# Designing a minibinder for a sigma-70 family sigma factor

The target is a sigma-70 family RNA polymerase sigma factor from Microbacteriaceae.

Target sequence: MIGNEPAMDALMRVDTDVETFIRLIADEVLAYFARRVTPHEDAADCLSETLLVLWRRRDNLPQADAERRAWSFGVAHNVLAAHRRNGVRRLALTGRLRDELRVWPIAPESSDDAAITALASLSARDQELVTLVVWEGLSIAEAGSIIGIRPEAARARYSRARRNLRTRLSRDIRS

Starting binder sequence: MSDEEKIKYMKEGMNILIRLFVESDISDEEVVRVTKELTRKLIRLLSDPDGTEEEVEELLEEMREVVEENR

Predicted complex (target, then binder):
Amino acid sequence: MIGNEPAMDALMRVDTDVETFIRLIADEVLAYFARRVTPHEDAADCLSETLLVLWRRRDNLPQADAERRAWSFGVAHNVLAAHRRNGVRRLALTGRLRDELRVWPIAPESSDDAAITALASLSARDQELVTLVVWEGLSIAEAGSIIGIRPEAARARYSRARRNLRTRLSRDIRS
Amino acid sequence: MSDEEKIKYMKEGMNILIRLFVESDISDEEVVRVTKELTRKLIRLLSDPDGTEEEVEELLEEMREVVEENR
């Protein structure tokens, strides 16, 4: 009887499992924002907002770890979009900087890397698709879903983007 | 390791992964699999309170070797 009352322990394990997942994903979400948001204080705010959403919605998290992770980056993507809209409003109220918010922040400091420079030649949507796969480790279908593209279209865009960049860089190397 | 150092290493690792995407000749699906594995290793090391800069630098060098071996 006593050794076989696991119901309370199982419930505590479920809560601990969700808490453990949120703690683990926090570093990955910080990395997501650190590359896409400046200054670092704003990236921390975006992280905090994302984690709050995950906690509020914890009863609706997918059970599979891969789906939980993809869902979490979907939340982060939405928080980023909202942050950029709010930044436009603040800049408009205190100044005039319309062009900064139409450009994705993919310009890394070390611009000598030809591959990174070539990435900037893709459309903003294709950059997001590629970076969600390559930087966040999502599948092509998962990344497509996050940015609102059907899986088949996402695969086609990903493959085309990769082929175009490889061809461009191969011609430069041979040159 | 400070937060600024972690961000620096994260950015360096992510640049290497874009090089894998563009410069390697492995299949599209293999890029997905390899970048997932390498990204999780990097984040795990940067999140470990006992993790050292030497361990991170060793992983980054391993990542560069993967790019070169698959050109």

All structures and binding effects here are computed predictions, not experimental measurements.

## Design 1: positions 15 and 28

Swapping binder Asn15 to Phe and Asp28 to Thr is predicted to be deleterious relative to the starting design. An amide on the first helix becomes aromatic, and the second helix loses a negative charge. Neither sequence can be placed reliably on the target, so contacts cannot explain the result. The starting design remains the current lead.

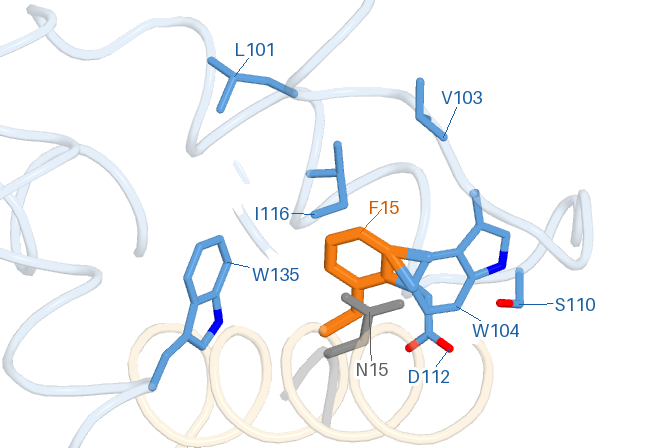
Binder Asn15 to Phe near target Trp104, Ile116 and Trp135, with the old side chain gray, the new one orange and target residues blue. Here and below, any dashes link polar atoms that lie close in one sampled model; some don't hold up in repeat predictions, and the text doesn't count them.

## Design 2: positions 19 and 23

With Arg19 to His and Glu23 to Ile, computed binding goes down. Both swaps replace charged residues late in the binder's first helix. The binding geometry is still uncertain, leaving the cause open, and neither is kept.

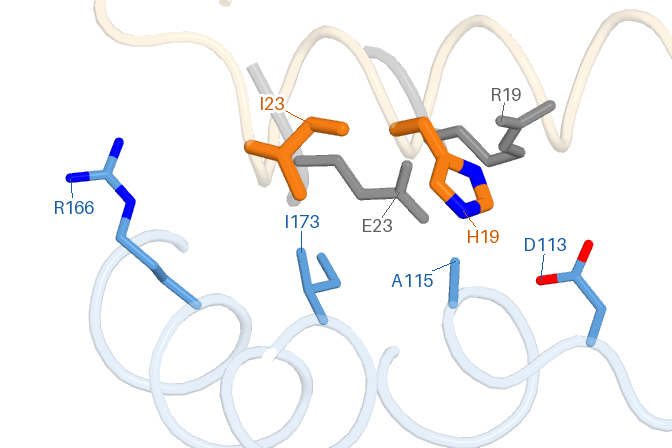
Binder Arg19 to His and Glu23 to Ile, with target Asp113, Ala115, Arg166 and Ile173.

## Design 3: positions 10 and 32

Met10 to Tyr with Val32 to Ile is predicted to be deleterious. Each binder helix receives a bulkier side chain, but there is no dependable model of the complex to interpret. The current lead is unchanged.

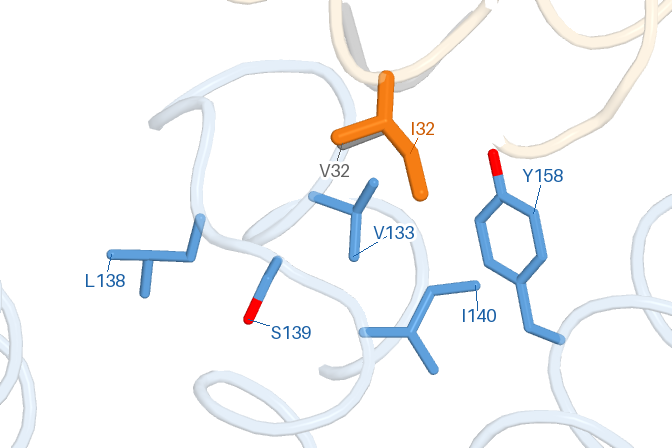
Binder Val32 to Ile, with target Val133, Leu138, Ile140 and Tyr158.

## Design 4: positions 10 and 18

Swapping Met10 to Leu and Ile18 to Leu sends computed binding sharply up. The binder now takes a well-defined position. On its first helix, Leu10 rests against target Ala31 and Arg35, while Leu18 nestles among target Ala115, Ile116, Leu119 and Trp135.

Leucine branches farther from the backbone than isoleucine and generally suits helices better, so it may fit this hydrophobic patch more easily. Neither swap can be credited alone, and both are carried into the new current lead.

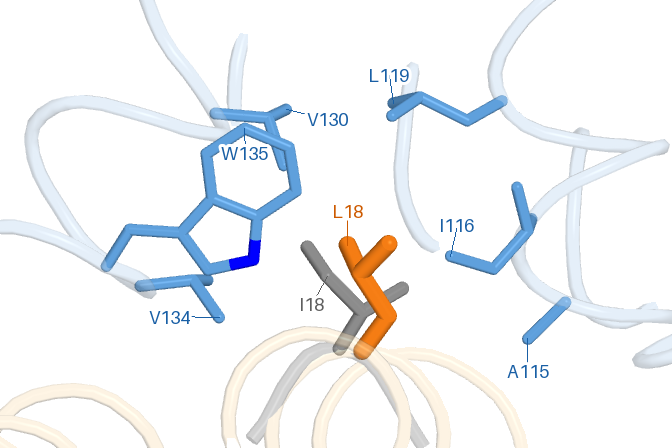
Binder Ile18 to Leu, with target Ala115, Ile116, Leu119 and Trp135.

## Design 5: position 40

Arg40 to Phe is predicted to be strongly deleterious. Arg40, on the binder's second helix, forms a salt bridge with target Glu28 and lies against target Arg69 despite their shared charge. With Phe40, the binder's placement becomes uncertain. The salt bridge probably outweighs the nearby repulsion, and an aromatic ring cannot replace it. Arg40 stays.

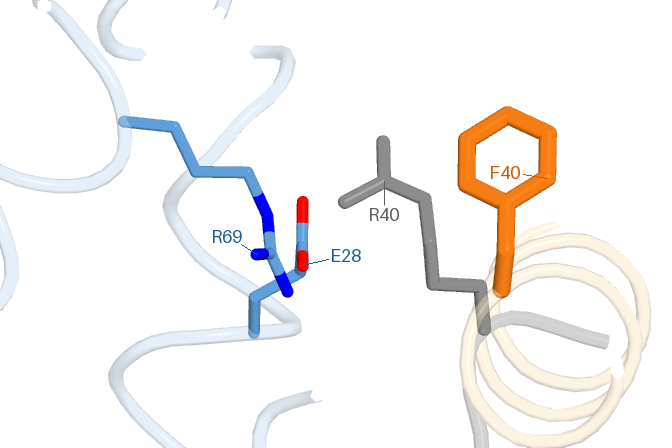
Binder Arg40 to Phe, with target Glu28 and Arg69.

## Design 6: positions 37 and 43

Glu37 to Pro together with Ile43 to Val is predicted to be strongly beneficial, and this becomes the current lead. Both lie in the binder's second helix. Position 37 has no persistent target contact before or after, and Val43 touches target Asp27, Glu28 and Ala31, as isoleucine did.

The contacts change elsewhere. Binder Asn15 gains packing against target Asp113, binder Val32 shifts from target Ile140 to Gly137, and binder Lys36 approaches target Arg69. Binder Thr35 leaves target Val134, and binder Ser47 loses its hydrogen bond to target Asp27. A helix-bending proline and a smaller valine may reseat the helix, but these contacts do not clearly explain so large a gain.

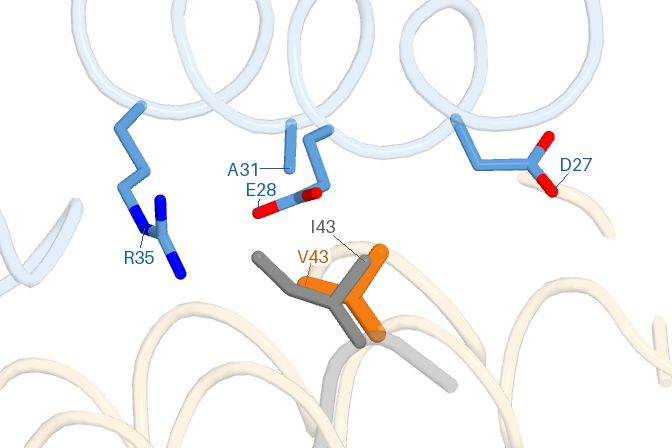
Binder Ile43 to Val, with target Asp27, Glu28, Ala31 and Arg35.

## Design 7: position 31

After Val31 to Tyr, computed binding goes far down. Val31, on the binder's second helix, only grazes target Tyr158 and Arg162, and the variant has no reliable placement. Light contact need not mean spare room: the large ring may crowd the target or the binder's own helices. Valine is retained.

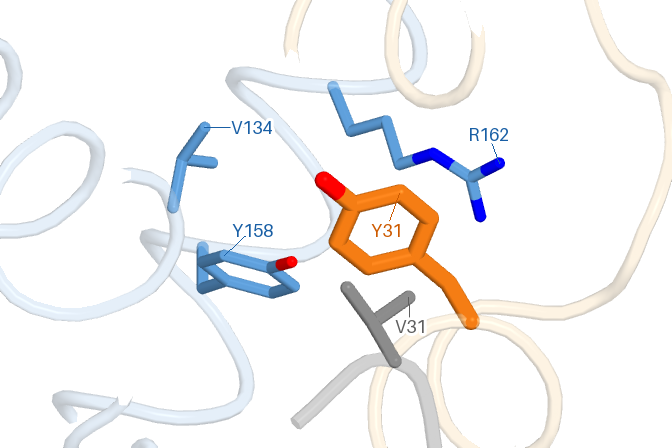
Binder Val31 to Tyr, with target Val134, Tyr158 and Arg162.

## Design 8: positions 28 and 47

Asp28 to Gln with Ser47 to Lys is predicted to be highly deleterious. Binder Asp28 forms a salt bridge with target Arg162, a hydrogen bond to Ser159 and a backbone hydrogen bond with Tyr158. Farther along the second helix, binder Ser47 touches target Asp27.

The variant's position is unresolved. Losing the short, charged aspartate is a plausible cause, although the long lysine may contribute. Both swaps are dropped.

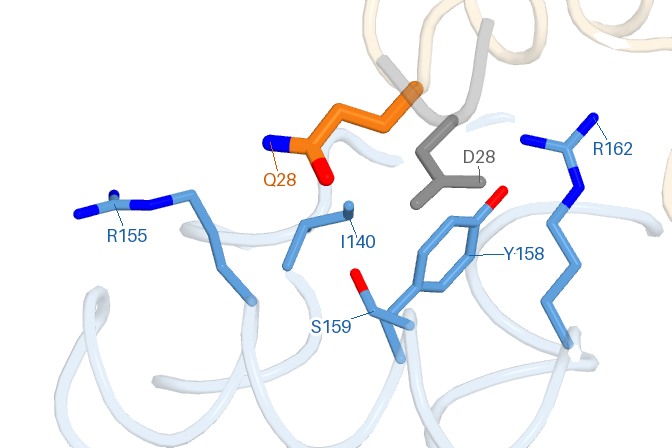
Binder Asp28 to Gln, with target Tyr158, Ser159 and Arg162.

## Design 9: position 36

Lys36 to Ser is predicted to be neutral. Serine keeps the binder's contact with target Gly137 and removes a positive charge near target Arg69, while binder Leu17 loses its packing against target Trp135. These effects may cancel, or both may be small. The current lead keeps Lys36.

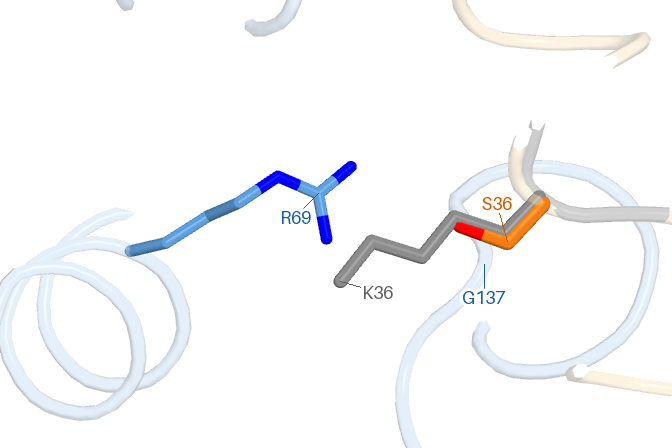
Binder Lys36 to Ser, with target Arg69 and Gly137.

## Design 10: positions 15, 17, 18 and 36

This design combines Asn15 to Leu, Leu17 to Ile, Leu18 to Met and Lys36 to Met, and computed binding goes down steeply. In the current lead, Asn15 hydrogen-bonds to target Asp113, Leu17 meets target Trp135, Leu18 covers target Ala115 and Ile116, and Lys36 touches target Gly137.

No trustworthy complex emerges for the variant. Leucine cannot make asparagine's side-chain hydrogen bonds, and reshaping the neighbouring side chains may spoil their fit, but the effects cannot be separated. None is kept.

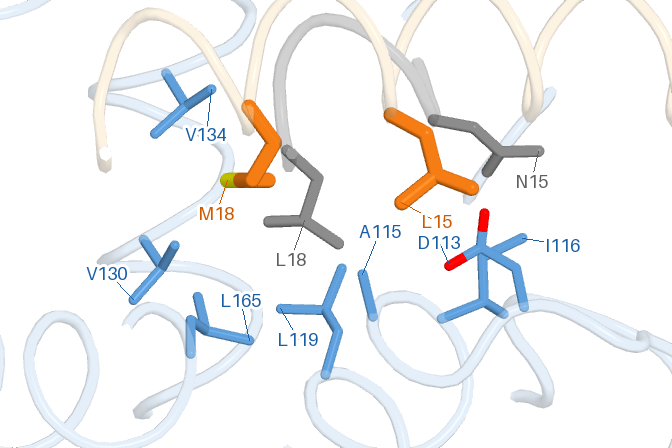
Binder Leu18 to Met and Asn15 to Leu, with target Asp113, Ala115, Ile116 and Leu119.

## Design 11: positions 21 and 40

Phe21 to Glu plus Arg40 to Gln is predicted to be deleterious. Phe21, late in the binder's first helix, fills a pocket lined by target Val130, Val134, Tyr158, Arg162 and Leu165. Glu21 gains a salt bridge to Arg162 and a hydrogen bond to Tyr158, but loses Val130 and Leu165. Binder Gln40 only brushes target Glu28 and Arg69, without the former salt bridge.

Binder Asn15 and Leu17 also lose packing. The new polar contacts apparently fail to repay these losses, and the current lead stands.

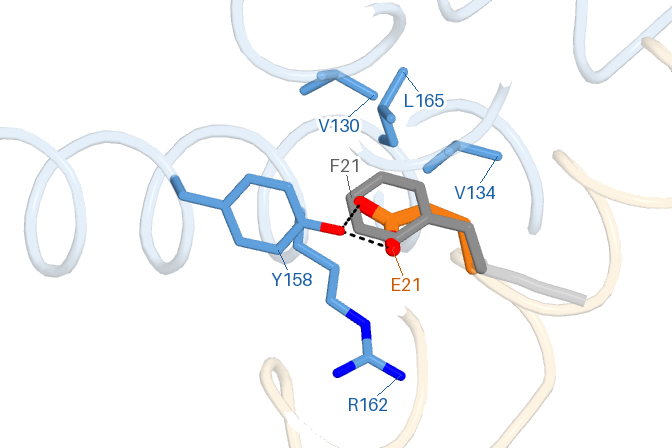
Binder Phe21 to Glu, with target Val130, Val134, Tyr158, Arg162 and Leu165.

## Design 12: positions 21 and 36

When Phe21 to Glu is paired with Lys36 to Phe, computed binding goes down greatly. The binder loses its defined placement even though Arg40 is present. A charge in the largely hydrophobic pocket may be costly, as may a bulky ring beside target Gly137. The pair is discarded.

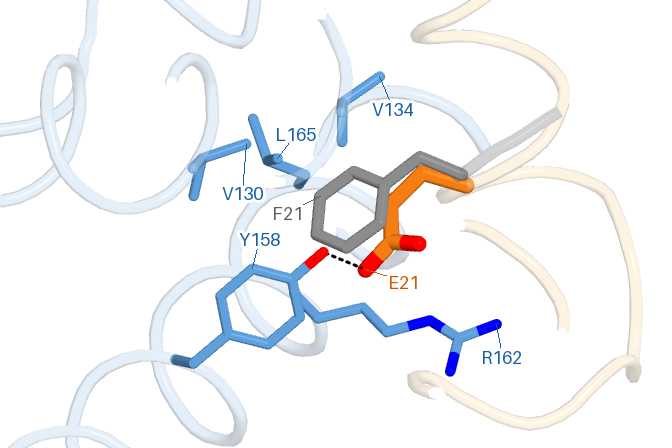
Binder Phe21 to Glu, shown among target Val130, Val134, Tyr158, Arg162 and Leu165.

## Design 13: positions 21 and 43

Phe21 to Leu and Val43 to Asn bring computed binding down. Binder Leu21 still touches target Val134, Tyr158 and Arg162, but no longer reaches Val130 or Leu165. Binder Asn43 trades packing against target Asp27, Glu28 and Ala31 for a hydrogen bond to Arg35.

Elsewhere, binder Asp25 gains a salt bridge with target Arg166, while binder Asp28 loses its hydrogen bonds. Again, added polar contacts seem not to compensate for lost fit, and neither swap goes forward.

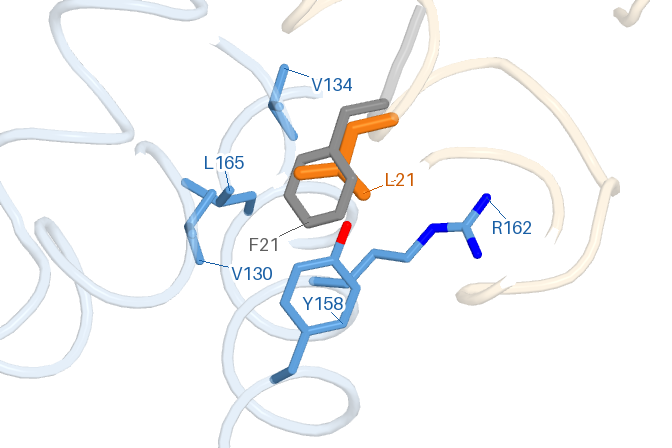
Binder Phe21 to Leu, with target Val130, Val134, Tyr158, Arg162 and Leu165.

## Design 14: positions 21 and 25

Combining Phe21 to Leu with Asp25 to Asn is predicted to be strongly deleterious. Asp25, in the loop after the binder's first helix, has only glancing contact with target Arg166. The variant cannot be positioned with confidence. Leucine may underfill the pocket, while neutral Asn25 cannot form the salt bridge seen in design 13. The current lead is unchanged.

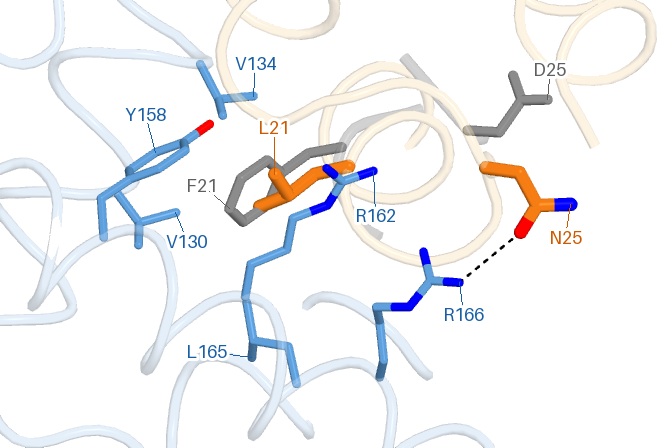
Binder Phe21 to Leu and Asp25 to Asn, with target Val134, Tyr158, Arg162 and Arg166.

## Design 15: positions 14, 20, 21 and 31

With Met14 to Leu, Leu20 to Glu, Phe21 to Leu and Val31 to Ala, computed binding goes sharply down. Binder Met14 lies against target Arg35 and Trp135, while binder Leu20 and Val31 skim target Arg162 beside the Phe21 pocket. The variant's geometry is uncertain. Reduced hydrophobic packing is a reasonable explanation, though no single swap can be blamed, and all are set aside.

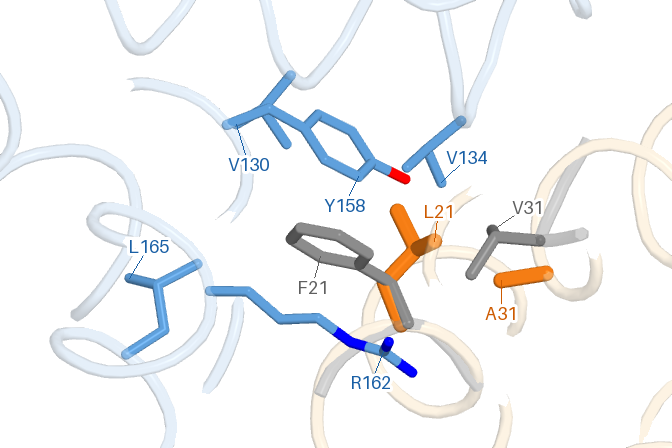
Binder Phe21 to Leu and Val31 to Ala, overlaid on the earlier design's pose, with target Val134, Tyr158 and Arg162.

## Design 16: positions 19, 20, 24 and 28

Arg19 to Lys, Leu20 to Val, Ser24 to Arg and Asp28 to Leu are together predicted to be highly deleterious. Binder Arg19 and Leu20 make only marginal contacts, but Ser24 in the loop hydrogen-bonds with target Arg162 and Arg166, and binder Asp28 pairs with the charge of Arg162.

The variant has no dependable placement. Adding a positive charge beside these target arginines while removing a negative one probably works against it. None of the swaps is retained.

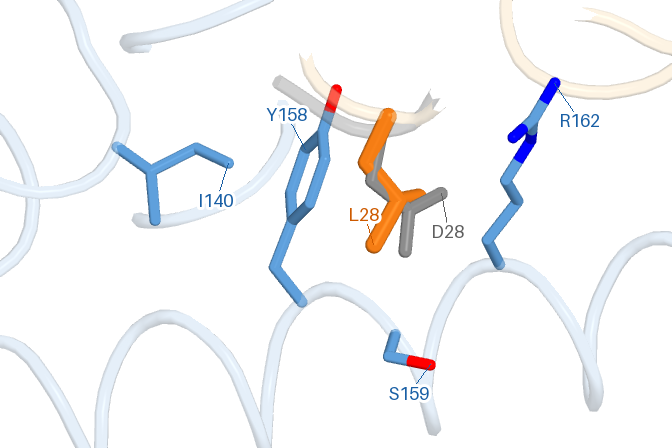
Binder Asp28 to Leu, with target Ile140, Tyr158, Ser159 and Arg162.

## Design 17: position 7

Ile7 to Leu is predicted to be beneficial. Early in the binder's first helix, Ile7 touches target His40, and Leu7 keeps that contact while also reaching target Ile106. The side chains are the same size, so the gain may come from shape or from leucine's preference for helices. This design becomes the current lead.

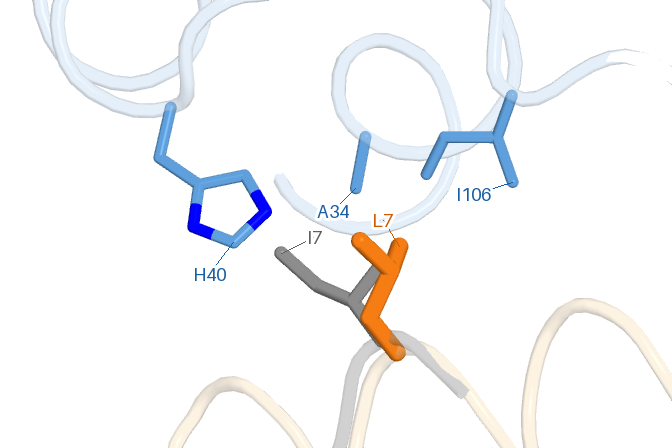
Binder Ile7 to Leu, with target Ala34, His40 and Ile106.

## Design 18: positions 11, 21, 22 and 51

After Lys11 to Arg, Phe21 to Met, Val22 to Ala and Gly51 to Ser, computed binding goes up. Where binder Lys11 only grazed a target loop, Arg11 forms a salt bridge with target Asp113 and leans on Ile116. Long, flexible Met21 preserves phenylalanine's contacts, including target Val130 and Leu165, which leucine and glutamate missed.

Binder Ala22 gives up packing against target Arg166 and Leu169, but keeps Leu165 and the backbone hydrogen bond with Arg166. Binder position 51, in a loop, has no lasting target contact either way. Elsewhere, binder Asn15 gains hydrogen bonds to the backbone of target Asp112 and Ala115, binder Leu10 reaches target Ala34, and binder Asp28 loses its hydrogen bond to target Ser159.

The new contacts around binder Arg11 and Asn15 may explain the gain, though no swap is tested alone. All four are kept.

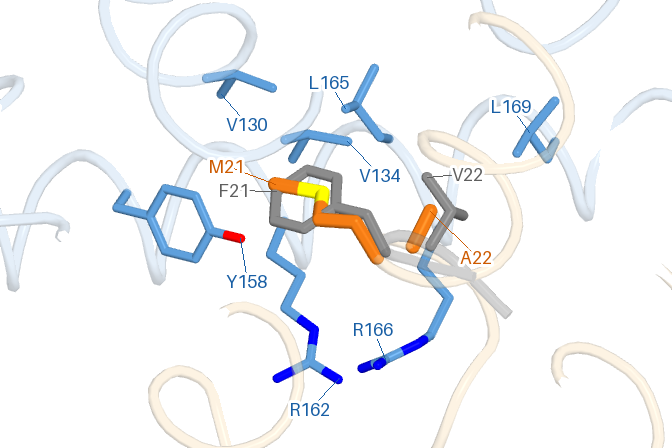
Binder Phe21 to Met and Val22 to Ala, with target Val130, Val134, Leu165, Arg166 and Leu169.

## What the predictions favor

Design 18 is the best overall, with computed binding far above the start and a confidently modelled interface. It accumulates the swaps of designs 4, 6, 17 and 18.

Final binder sequence: MSDEEKLKYLREGMNILLRLMAESDISDEEVVRVTKPLTRKLVRLLSDPDSTEEEVEELLEEMREVVEENR

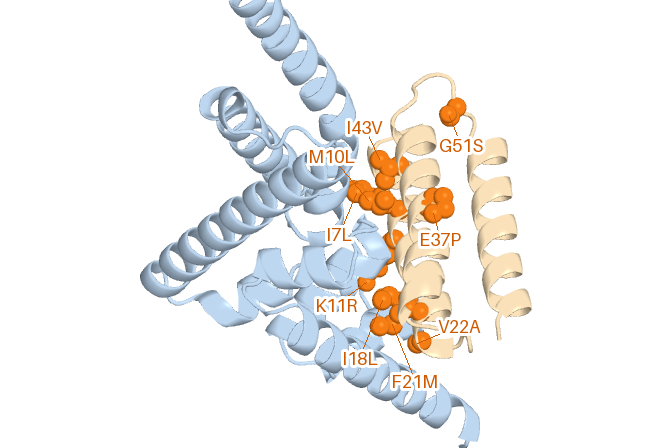
The final complex, with the target pale blue, the binder pale orange and side chains that differ from the start as orange spheres.

On the binder's first helix, the predictions favor a carefully shaped hydrophobic face: Leu7 at target His40, Leu10 at target Ala31 and Ala34, Met14 and Leu17 at target Trp135, and Leu18 in the patch around target Ile116. Position 21 appears to need a nonpolar side chain that reaches target Val130 and Leu165, as Met and Phe do. Every design with Leu or Glu there loses computed binding, although each also carries other swaps.

Around that face, they favor complementary polar groups: binder Arg11 and Asn15 near target Asp113, Ser24 and Asp28 at target Arg162, and Arg40 opposite target Glu28. Compact Val43 suits the surface near target Ala31, though its contribution cannot be separated from that of binder Pro37. Position 36 accepts Lys or Ser.

The predictions argue against Tyr at binder position 31, Phe at 40, removing the negative charge at 28, and giving up hydrophobic packing to gain a hydrogen bond or salt bridge.